# Nanobody design against AlpA from Ralstonia solanacearum

The target was the phage transcriptional regulator AlpA from Ralstonia solanacearum, possibly a single domain of it. The binding site combined a helical surface with the extended N-terminal segment and nearby loops.

Target sequence: MADRTVVTMLKRPEVAKRSARGQSTIHADIARGLFVRPVKVGAKSSAWPDFEVDAIINARIAGKTDDEIRVLVAKLEAARAKAA

Starting nanobody (VHH): QVQLVESGGGLVQAGGSLRLSCAASGFTSDIILTWWYRQAPGKEREWVAAIFSDGGFTWYADSVKGRFTISRDNAKNTVYLQMNSLKPEDTAVYYCNVIEVDSSGRFYSYWGQGTQVTVSA

The predicted pose of the binder on its target:
């Protein structure tokens, strides 16, 4: 039996901390297709799945180009839509 | 019931090769992403490689780039880590981690129990 956990949902301050980026940089990256949009987790709140944040950070550490990051972002967001 | 079984570890001399497998079974929803991590005694767990379920995007930690290759066999629902040019510092327990999304859009993370890789000088 595999160990199972619910994926941790991160609020904007935690995303900024993990990525070493300010909030304005996160917003700009989203507009440029270089970061995923947050997911609605309640009527007034949004958050990011932790694995998506880590995937993008690790891709940058791995030396992926901006165009490759845009492909990754699109794939991550598309995976959300398949569940709906 | 859901199972993740890592296999293919063992003892190998430096410069050698191993292929690890992460076999997934019992999933009723979509697997979207598989990670490999490793943890050496007394060290924190470290990310190694990742692959999307469609095989279309792969990425690697700098410490293994050019030596390790992640791949998947969709027919067997199995992800592989081909490890070449092994070094003693690659000695660790290797874990696979799978991300699943269910029909309601909820994400789950699954860990296997790990497979030991030991690289002797």
């Amino acid at each position: 039996m595999a160990d199972r956990t619910v994926v941790t949902m991160l609020k904007r301050p935690e995303v900024a901390k993990r990525s070493a980026r300010g909030q304005s940089t996160i917003h700009a990256d989203i507009a440029r297709g270089l970061f995923v949009r947050p997911v609605k987790v309640g009527a007034k709140s949004s958050a990011w799945p932790d694995f998506e944040v880590d995937a993008i950070i690790n891709a940058r550490i791995a030396g992926k180009t901006d165009d490759e990051i845009r492909v990754l972002v699109a794939k991550l967001e598309a995976a959300r839509a398949k569940a709906a | 019931q859901v199972q993740l079984v890592e296999s293919g570890g063992g003892l190998v001399q430096a410069g050698g090769s191993l292929r690890l497998s992460c076999a997934a079974s019992g999933f009723t929803s979509d697997i979207i992403l598989t990670w490999w991590y490793r943890q050496a005694p007394g060290k924190e767990r470290e990310w190694v490689a990742a692959i999307f379920s469609d095989g279309g995007f792969t990425w690697y930690a700098d410490s293994v780039k050019g030596r390790f290759t992640i791949s998947r066999d969709n027919a067997k629902n199995t992800v592989y880590l081909q490890m070449n040019s092994l070094k003693p510092e690659d000695t660790a327990v290797y874990y696979c981690n799978v991300i699943e999304v269910d029909s309601s859009g909820r994400f789950y993370s699954y860990w296997g129990q790990g497979t030991q890789v030991t690289v002797s000088a």

All structures and binding effects here were predicted computationally, not measured. Residues are numbered sequentially along each chain, without an antibody numbering scheme.

In the starting model, CDR3 paired backbone to backbone with target T5 and V7. CDR1 and CDR3 surrounded target F51, while CDR2 lay against the helix bearing L72 and K75. Each variant was built on the current lead, initially this design, and compared with it.

## F57→R and Y108→D

The calculation strongly disfavored F57→R in CDR2 with Y108→D in CDR3, and produced no reliable complex. Binder F57 had rested on target K64, E68, V71, L72 and K75, while Y108 had contacted target R4 and V6. Placing charges on partly hydrophobic surfaces was probably costly, though neither mutation was isolated.

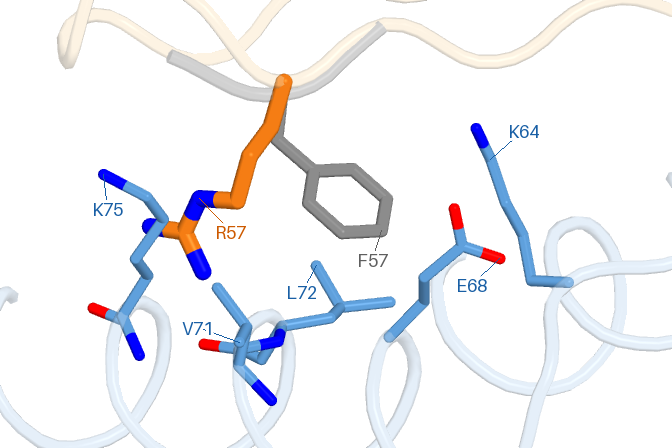
F57→R, laid onto the earlier pose, beside target K64, E68, V71, L72 and K75, with the old side chain gray, the new one orange and target residues blue. The close-ups each come from a single predicted structure, whose polar contacts are dashed; the description keeps to bonds found in a majority of the models.

## W35→Y, F52→Y and I99→T

Combining W35→Y, F52→Y and I99→T, one in each CDR, put the variant far behind in the prediction. Both tyrosines hydrogen-bonded to the target backbone, but position 35 stopped packing against target F51 and D54, and position 52 left L72 and L76. Binder T99 still touched target F51. The new polar bonds apparently did not repay the lost packing.

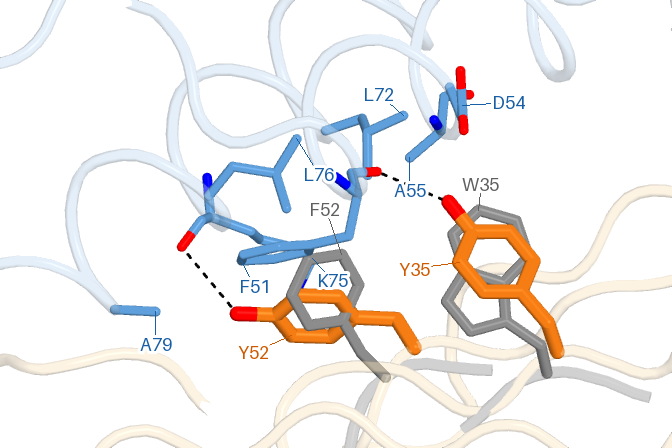
W35→Y and F52→Y near target F51, D54, A55, L72, K75 and L76.

## S103→L and Y110→W

The CDR3 pair S103→L and Y110→W left predicted affinity about the same, and was not kept. Leucine, like serine, only grazed target A83, and tryptophan covered target A2 and R4 as tyrosine had. The larger side chains found no new partners, while binder L4 lost target A2 and Y108 lost its hydrogen bond to R4.

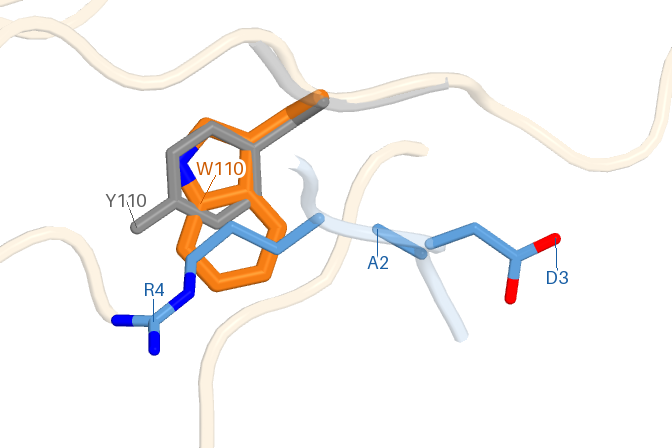
Y110→W beside target A2, D3 and R4.

## D54→S and I99→F

D54→S in CDR2 with I99→F in CDR3 was expected to reduce affinity. Serine gave up the salt bridge to target K75. Phenylalanine added target V7 to the F51 contact, but binder I32 lost F51. The missing charge pair was a plausible cause, though untested alone.

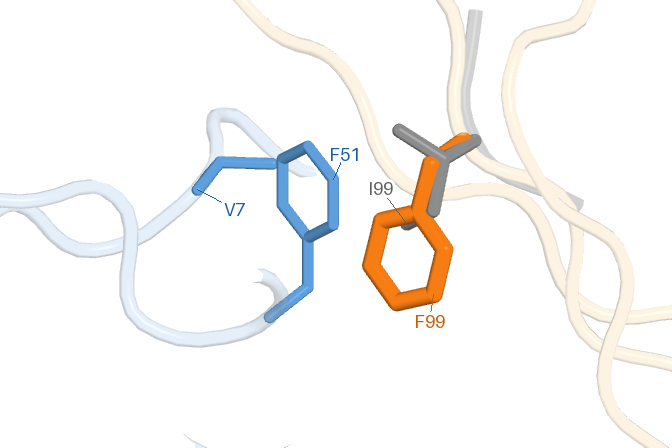
I99→F beside target V7 and F51.

## F57→L

On its own, F57→L came out behind in the prediction. Leucine retained target V71, L72 and K75 but no longer reached K64 or E68, suggesting that the broad ring was needed to span this patch.

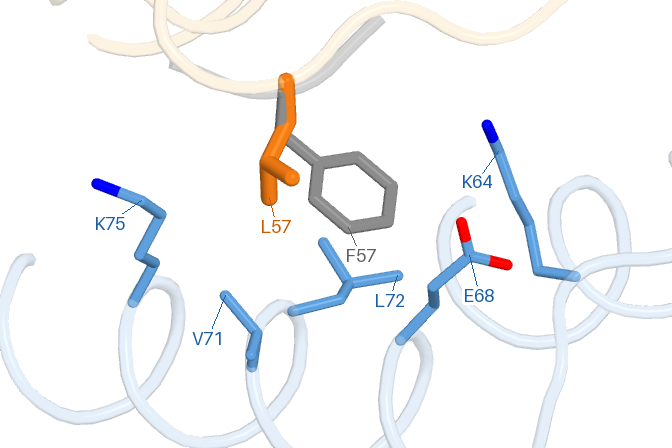
F57→L among target K64, E68, V71, L72 and K75.

## F52→L

The calculation favored F52→L in CDR2, and this variant became the current lead. Leucine kept target L72 and K75 but released L76, and nearby binder F57 lost V71 and K75. These losses did not explain the gain, although a smaller, flexible side chain may have fitted the helix more comfortably.

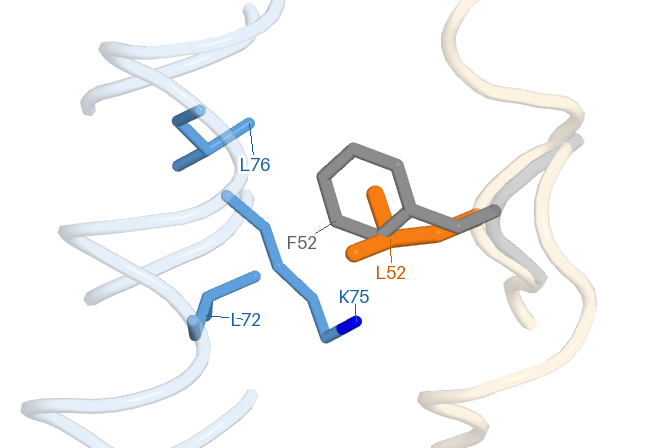
F52→L against target L72, K75 and L76.

## W35→I and I99→L

With W35→I and I99→L, the prediction hardly moved, and the current lead stayed. Binder W35 had touched target D54 and A55, whereas isoleucine made no lasting contact. L99 remained on target F51. The large ring at 35 therefore seemed dispensable in this combination.

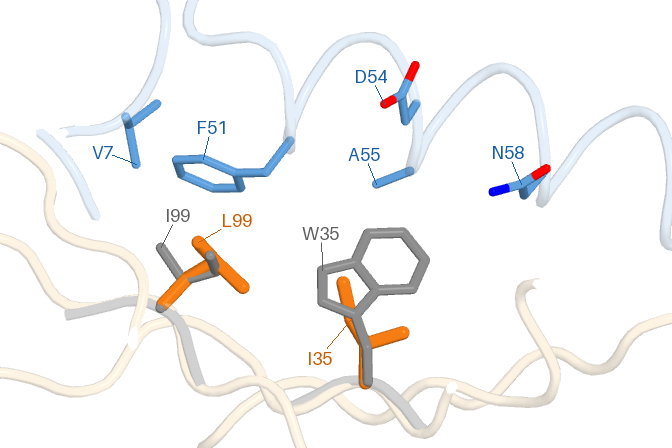
W35→I and I99→L near target V7, F51, D54, A55 and N58.

## S53→Y

S53→Y in CDR2 was neither favored nor disfavored, and was dropped. Serine had no stable target partner, and tyrosine only brushed target K75, A79 and K82. Binder D54 gained packing against K75, but the added ring was probably too peripheral to matter.

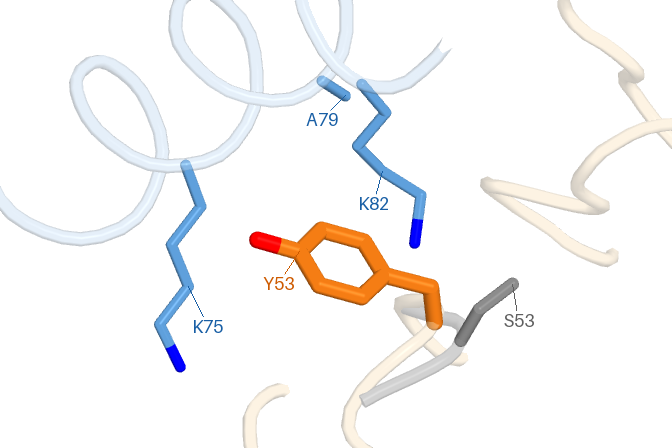
S53→Y near target K75, A79 and K82.

## L33→I and W59→F

L33→I in CDR1 with W59→F in CDR2 was expected to enhance affinity, and both were carried forward. Position 33 stayed on target F51. Phenylalanine kept target A55, N58 and A59, losing L72 and tryptophan's hydrogen bond to the A55 backbone. Elsewhere, binder I99 gained target V7 and W35 lost D54. A smaller ring may have suited the alanine-rich surface, but neither mutation could be credited alone.

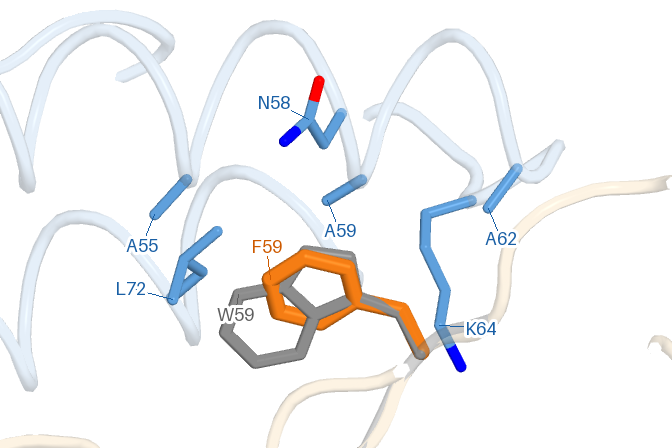
W59→F near target A55, N58, A59 and L72.

## F57→I and F59→S

The CDR2 mutations F57→I and F59→S were disfavored by the calculation. Isoleucine touched target V71, L72 and K75 but, like leucine earlier, missed K64 and E68. Serine surrendered the ring's packing on target A55, N58 and A59. Removing two neighboring aromatics probably left the helices poorly covered, despite new contacts from binder W35 and K65.

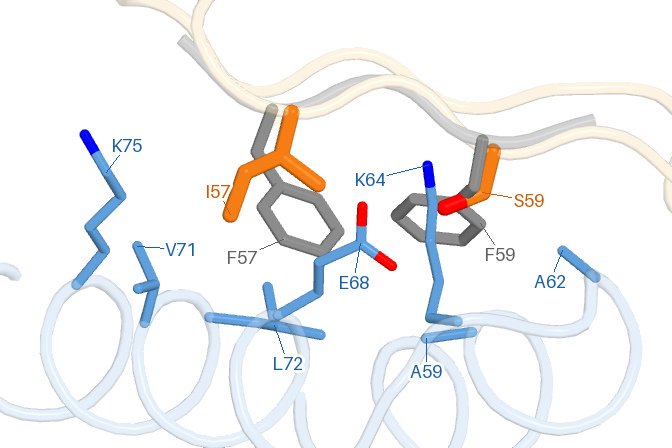
F57→I and F59→S near target A59, K64, E68, V71, L72 and K75.

## V101→I and S109→Y

Together, V101→I and S109→Y in CDR3 came out behind in the prediction. Where valine had grazed target A79, isoleucine packed against R80 and A83. Tyrosine kept the backbone bond to target T5, reached V7, D50 and F51, and hydrogen-bonded to D50. Possibly offsetting these gains, binder I99 lost target V7, F107 lost R80, and W47 lost a hydrogen bond to N58.

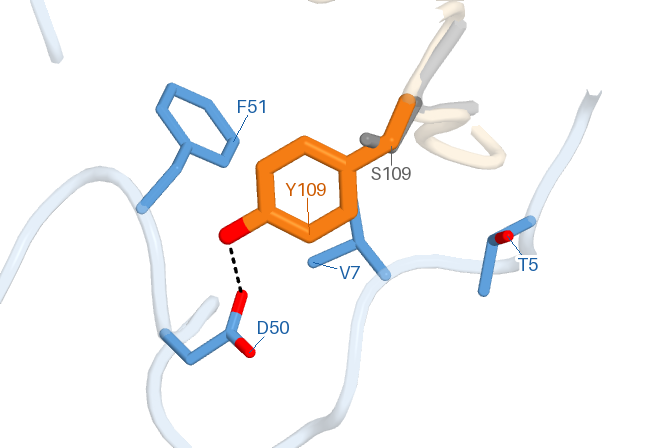
S109→Y beside target T5, V7, D50 and F51.

## S109→Y

S109→Y alone was also expected to reduce affinity. The ring again lay against target V7, D50 and F51, while binder D30 lost a salt bridge to target K82. This orientation may have strained the fit, so that extra contacts brought no benefit.

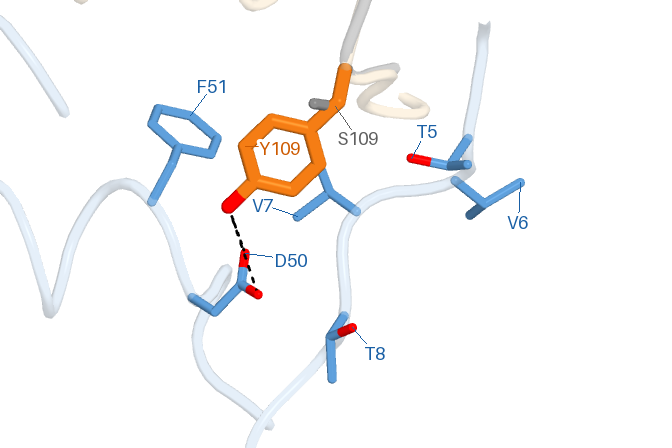
S109→Y near target T5, V7, D50 and F51.

## S29→G, I99→Y and S109→Y

The variant carrying S29→G, I99→Y and S109→Y came out ahead in the prediction and became the current lead. Position 29 in CDR1 had no steady target contact before or after. Binder Y99 covered target V7 and F51, as isoleucine had. Y109 kept its backbone bond but now lay along target T5, V6 and V7, and binder Y108 and Y110 gained T5 and D3 respectively. Polar links from binder D30, W47 and W111 were lost.

Since S109→Y alone had been disfavored, its effect evidently depended on context. Y99 may have redirected the ring toward the N-terminal segment, though a contribution from G29 could not be excluded.

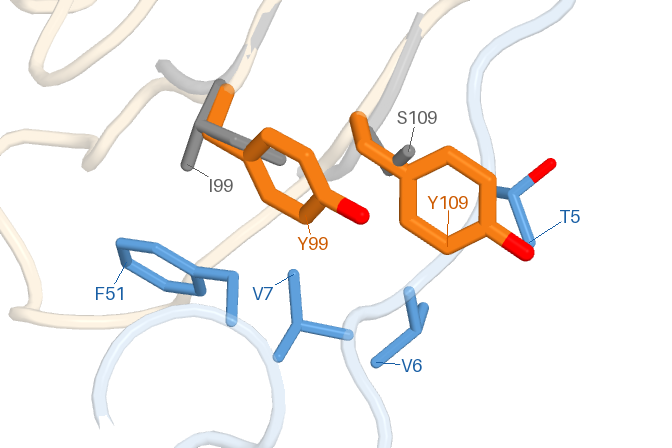
I99→Y and S109→Y against target T5, V6, V7 and F51.

## F107→L and Y108→L

A large drop in predicted affinity followed F107→L and Y108→L in CDR3. Binder L107 kept its backbone bond to target V7 but lost F51 and R80, and L108 lost T5. Binder I32 and I33 also left target F51, although W35 and N97 reached it. Leucines apparently could not maintain the packing that these rings had organized.

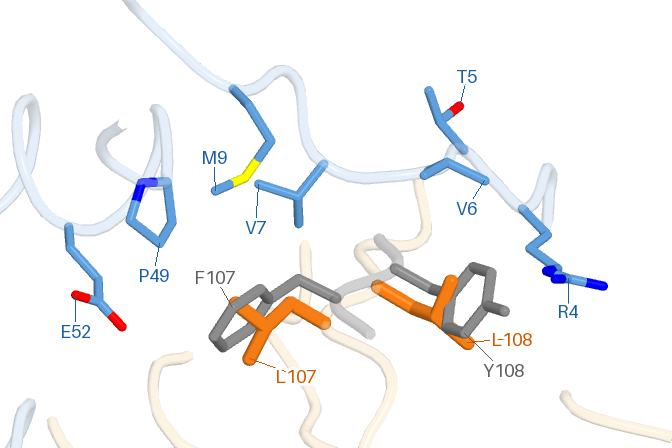
F107→L and Y108→L near target R4, T5, V6, V7 and P49.

## L52→P

L52→P was heavily disfavored, leaving no dependable binding geometry. Leucine had packed against target L72 and K75. Proline lacks a backbone NH and restricts the chain, so it may have distorted CDR2 as well as removing that packing.

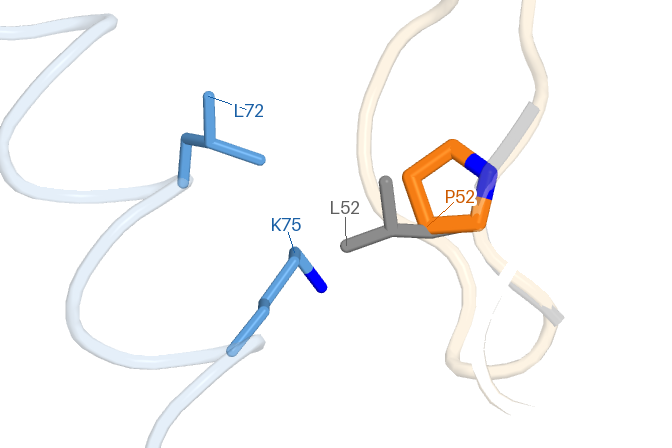
L52→P, laid onto the earlier pose, beside target L72 and K75.

## F57→W and Y110→F

F57→W with Y110→F fell far behind in the prediction, and the complex could not be modelled with confidence. Binder F57 had contacted target K64, E68, V71 and L72, and Y110 had covered A2, D3 and R4. Tryptophan may have been too bulky, but loss of the tyrosine hydroxyl could also have contributed.

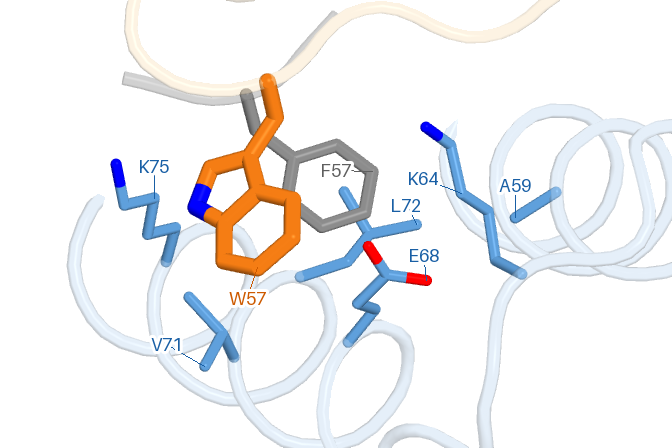
F57→W near target K64, E68, V71 and L72.

## F57→L

In this background, F57→L was expected to reduce affinity sharply. Leucine held target E68 and L72 but lost K64 and V71. Binder F59 shifted from target A55 to K64, and I32 and I33 lost F51, while Y99 gained E52. The spread of these changes suggested that F57 helped position the whole nanobody.

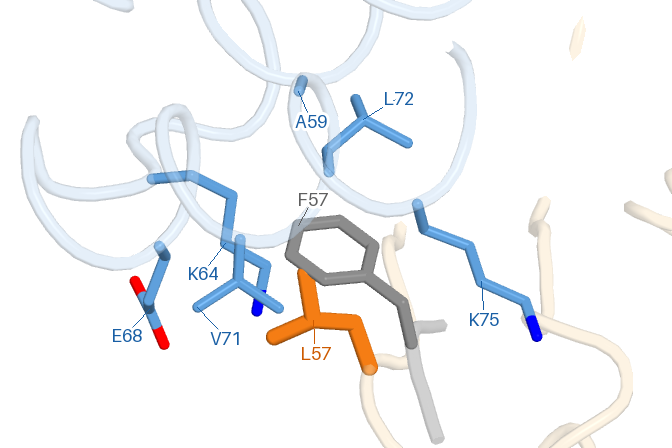
F57→L among target K64, E68, V71 and L72.

## What the predictions favored for this target

The best design carried S29→G, L33→I, F52→L, W59→F, I99→Y and S109→Y. It came out far ahead of the start in the prediction, with a confidently modelled interface.

Final nanobody: QVQLVESGGGLVQAGGSLRLSCAASGFTGDIIITWWYRQAPGKEREWVAAILSDGGFTFYADSVKGRFTISRDNAKNTVYLQMNSLKPEDTAVYYCNVYEVDSSGRFYYYWGQGTQVTVSA

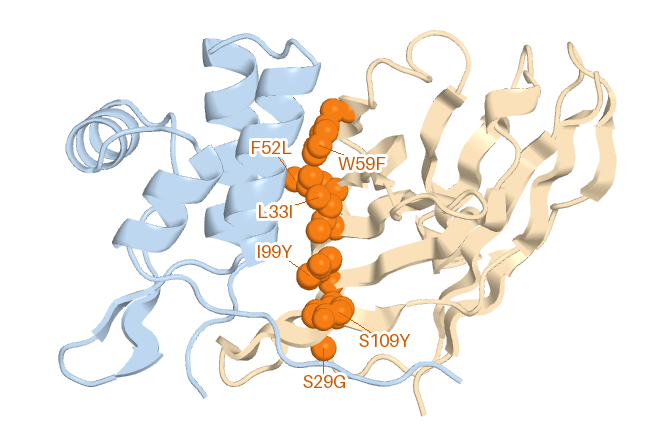
The final complex, with the target pale blue, the binder pale orange and side chains differing from the start as orange spheres.

On the helices, the predictions favored phenylalanine at binder 57, leucine at 52 against target L72 and K75, and phenylalanine at 59, introduced alongside I33. Binder D54 retained its salt bridge to target K75.

Around target F51, they favored a hydrophobic cluster of binder I32, I33, Y99 and F107. Along the N-terminal segment, they favored backbone pairing through binder 107 and 109, with aromatic side chains at 107 to 110. Y109 came out ahead only together with Y99 and G29.

The changes to avoid were replacing binder F57, putting proline at 52, shrinking both rings at 107 and 108, and trading hydrophobic packing for polar groups. Extra bulk at peripheral positions 53 and 103 brought no predicted benefit.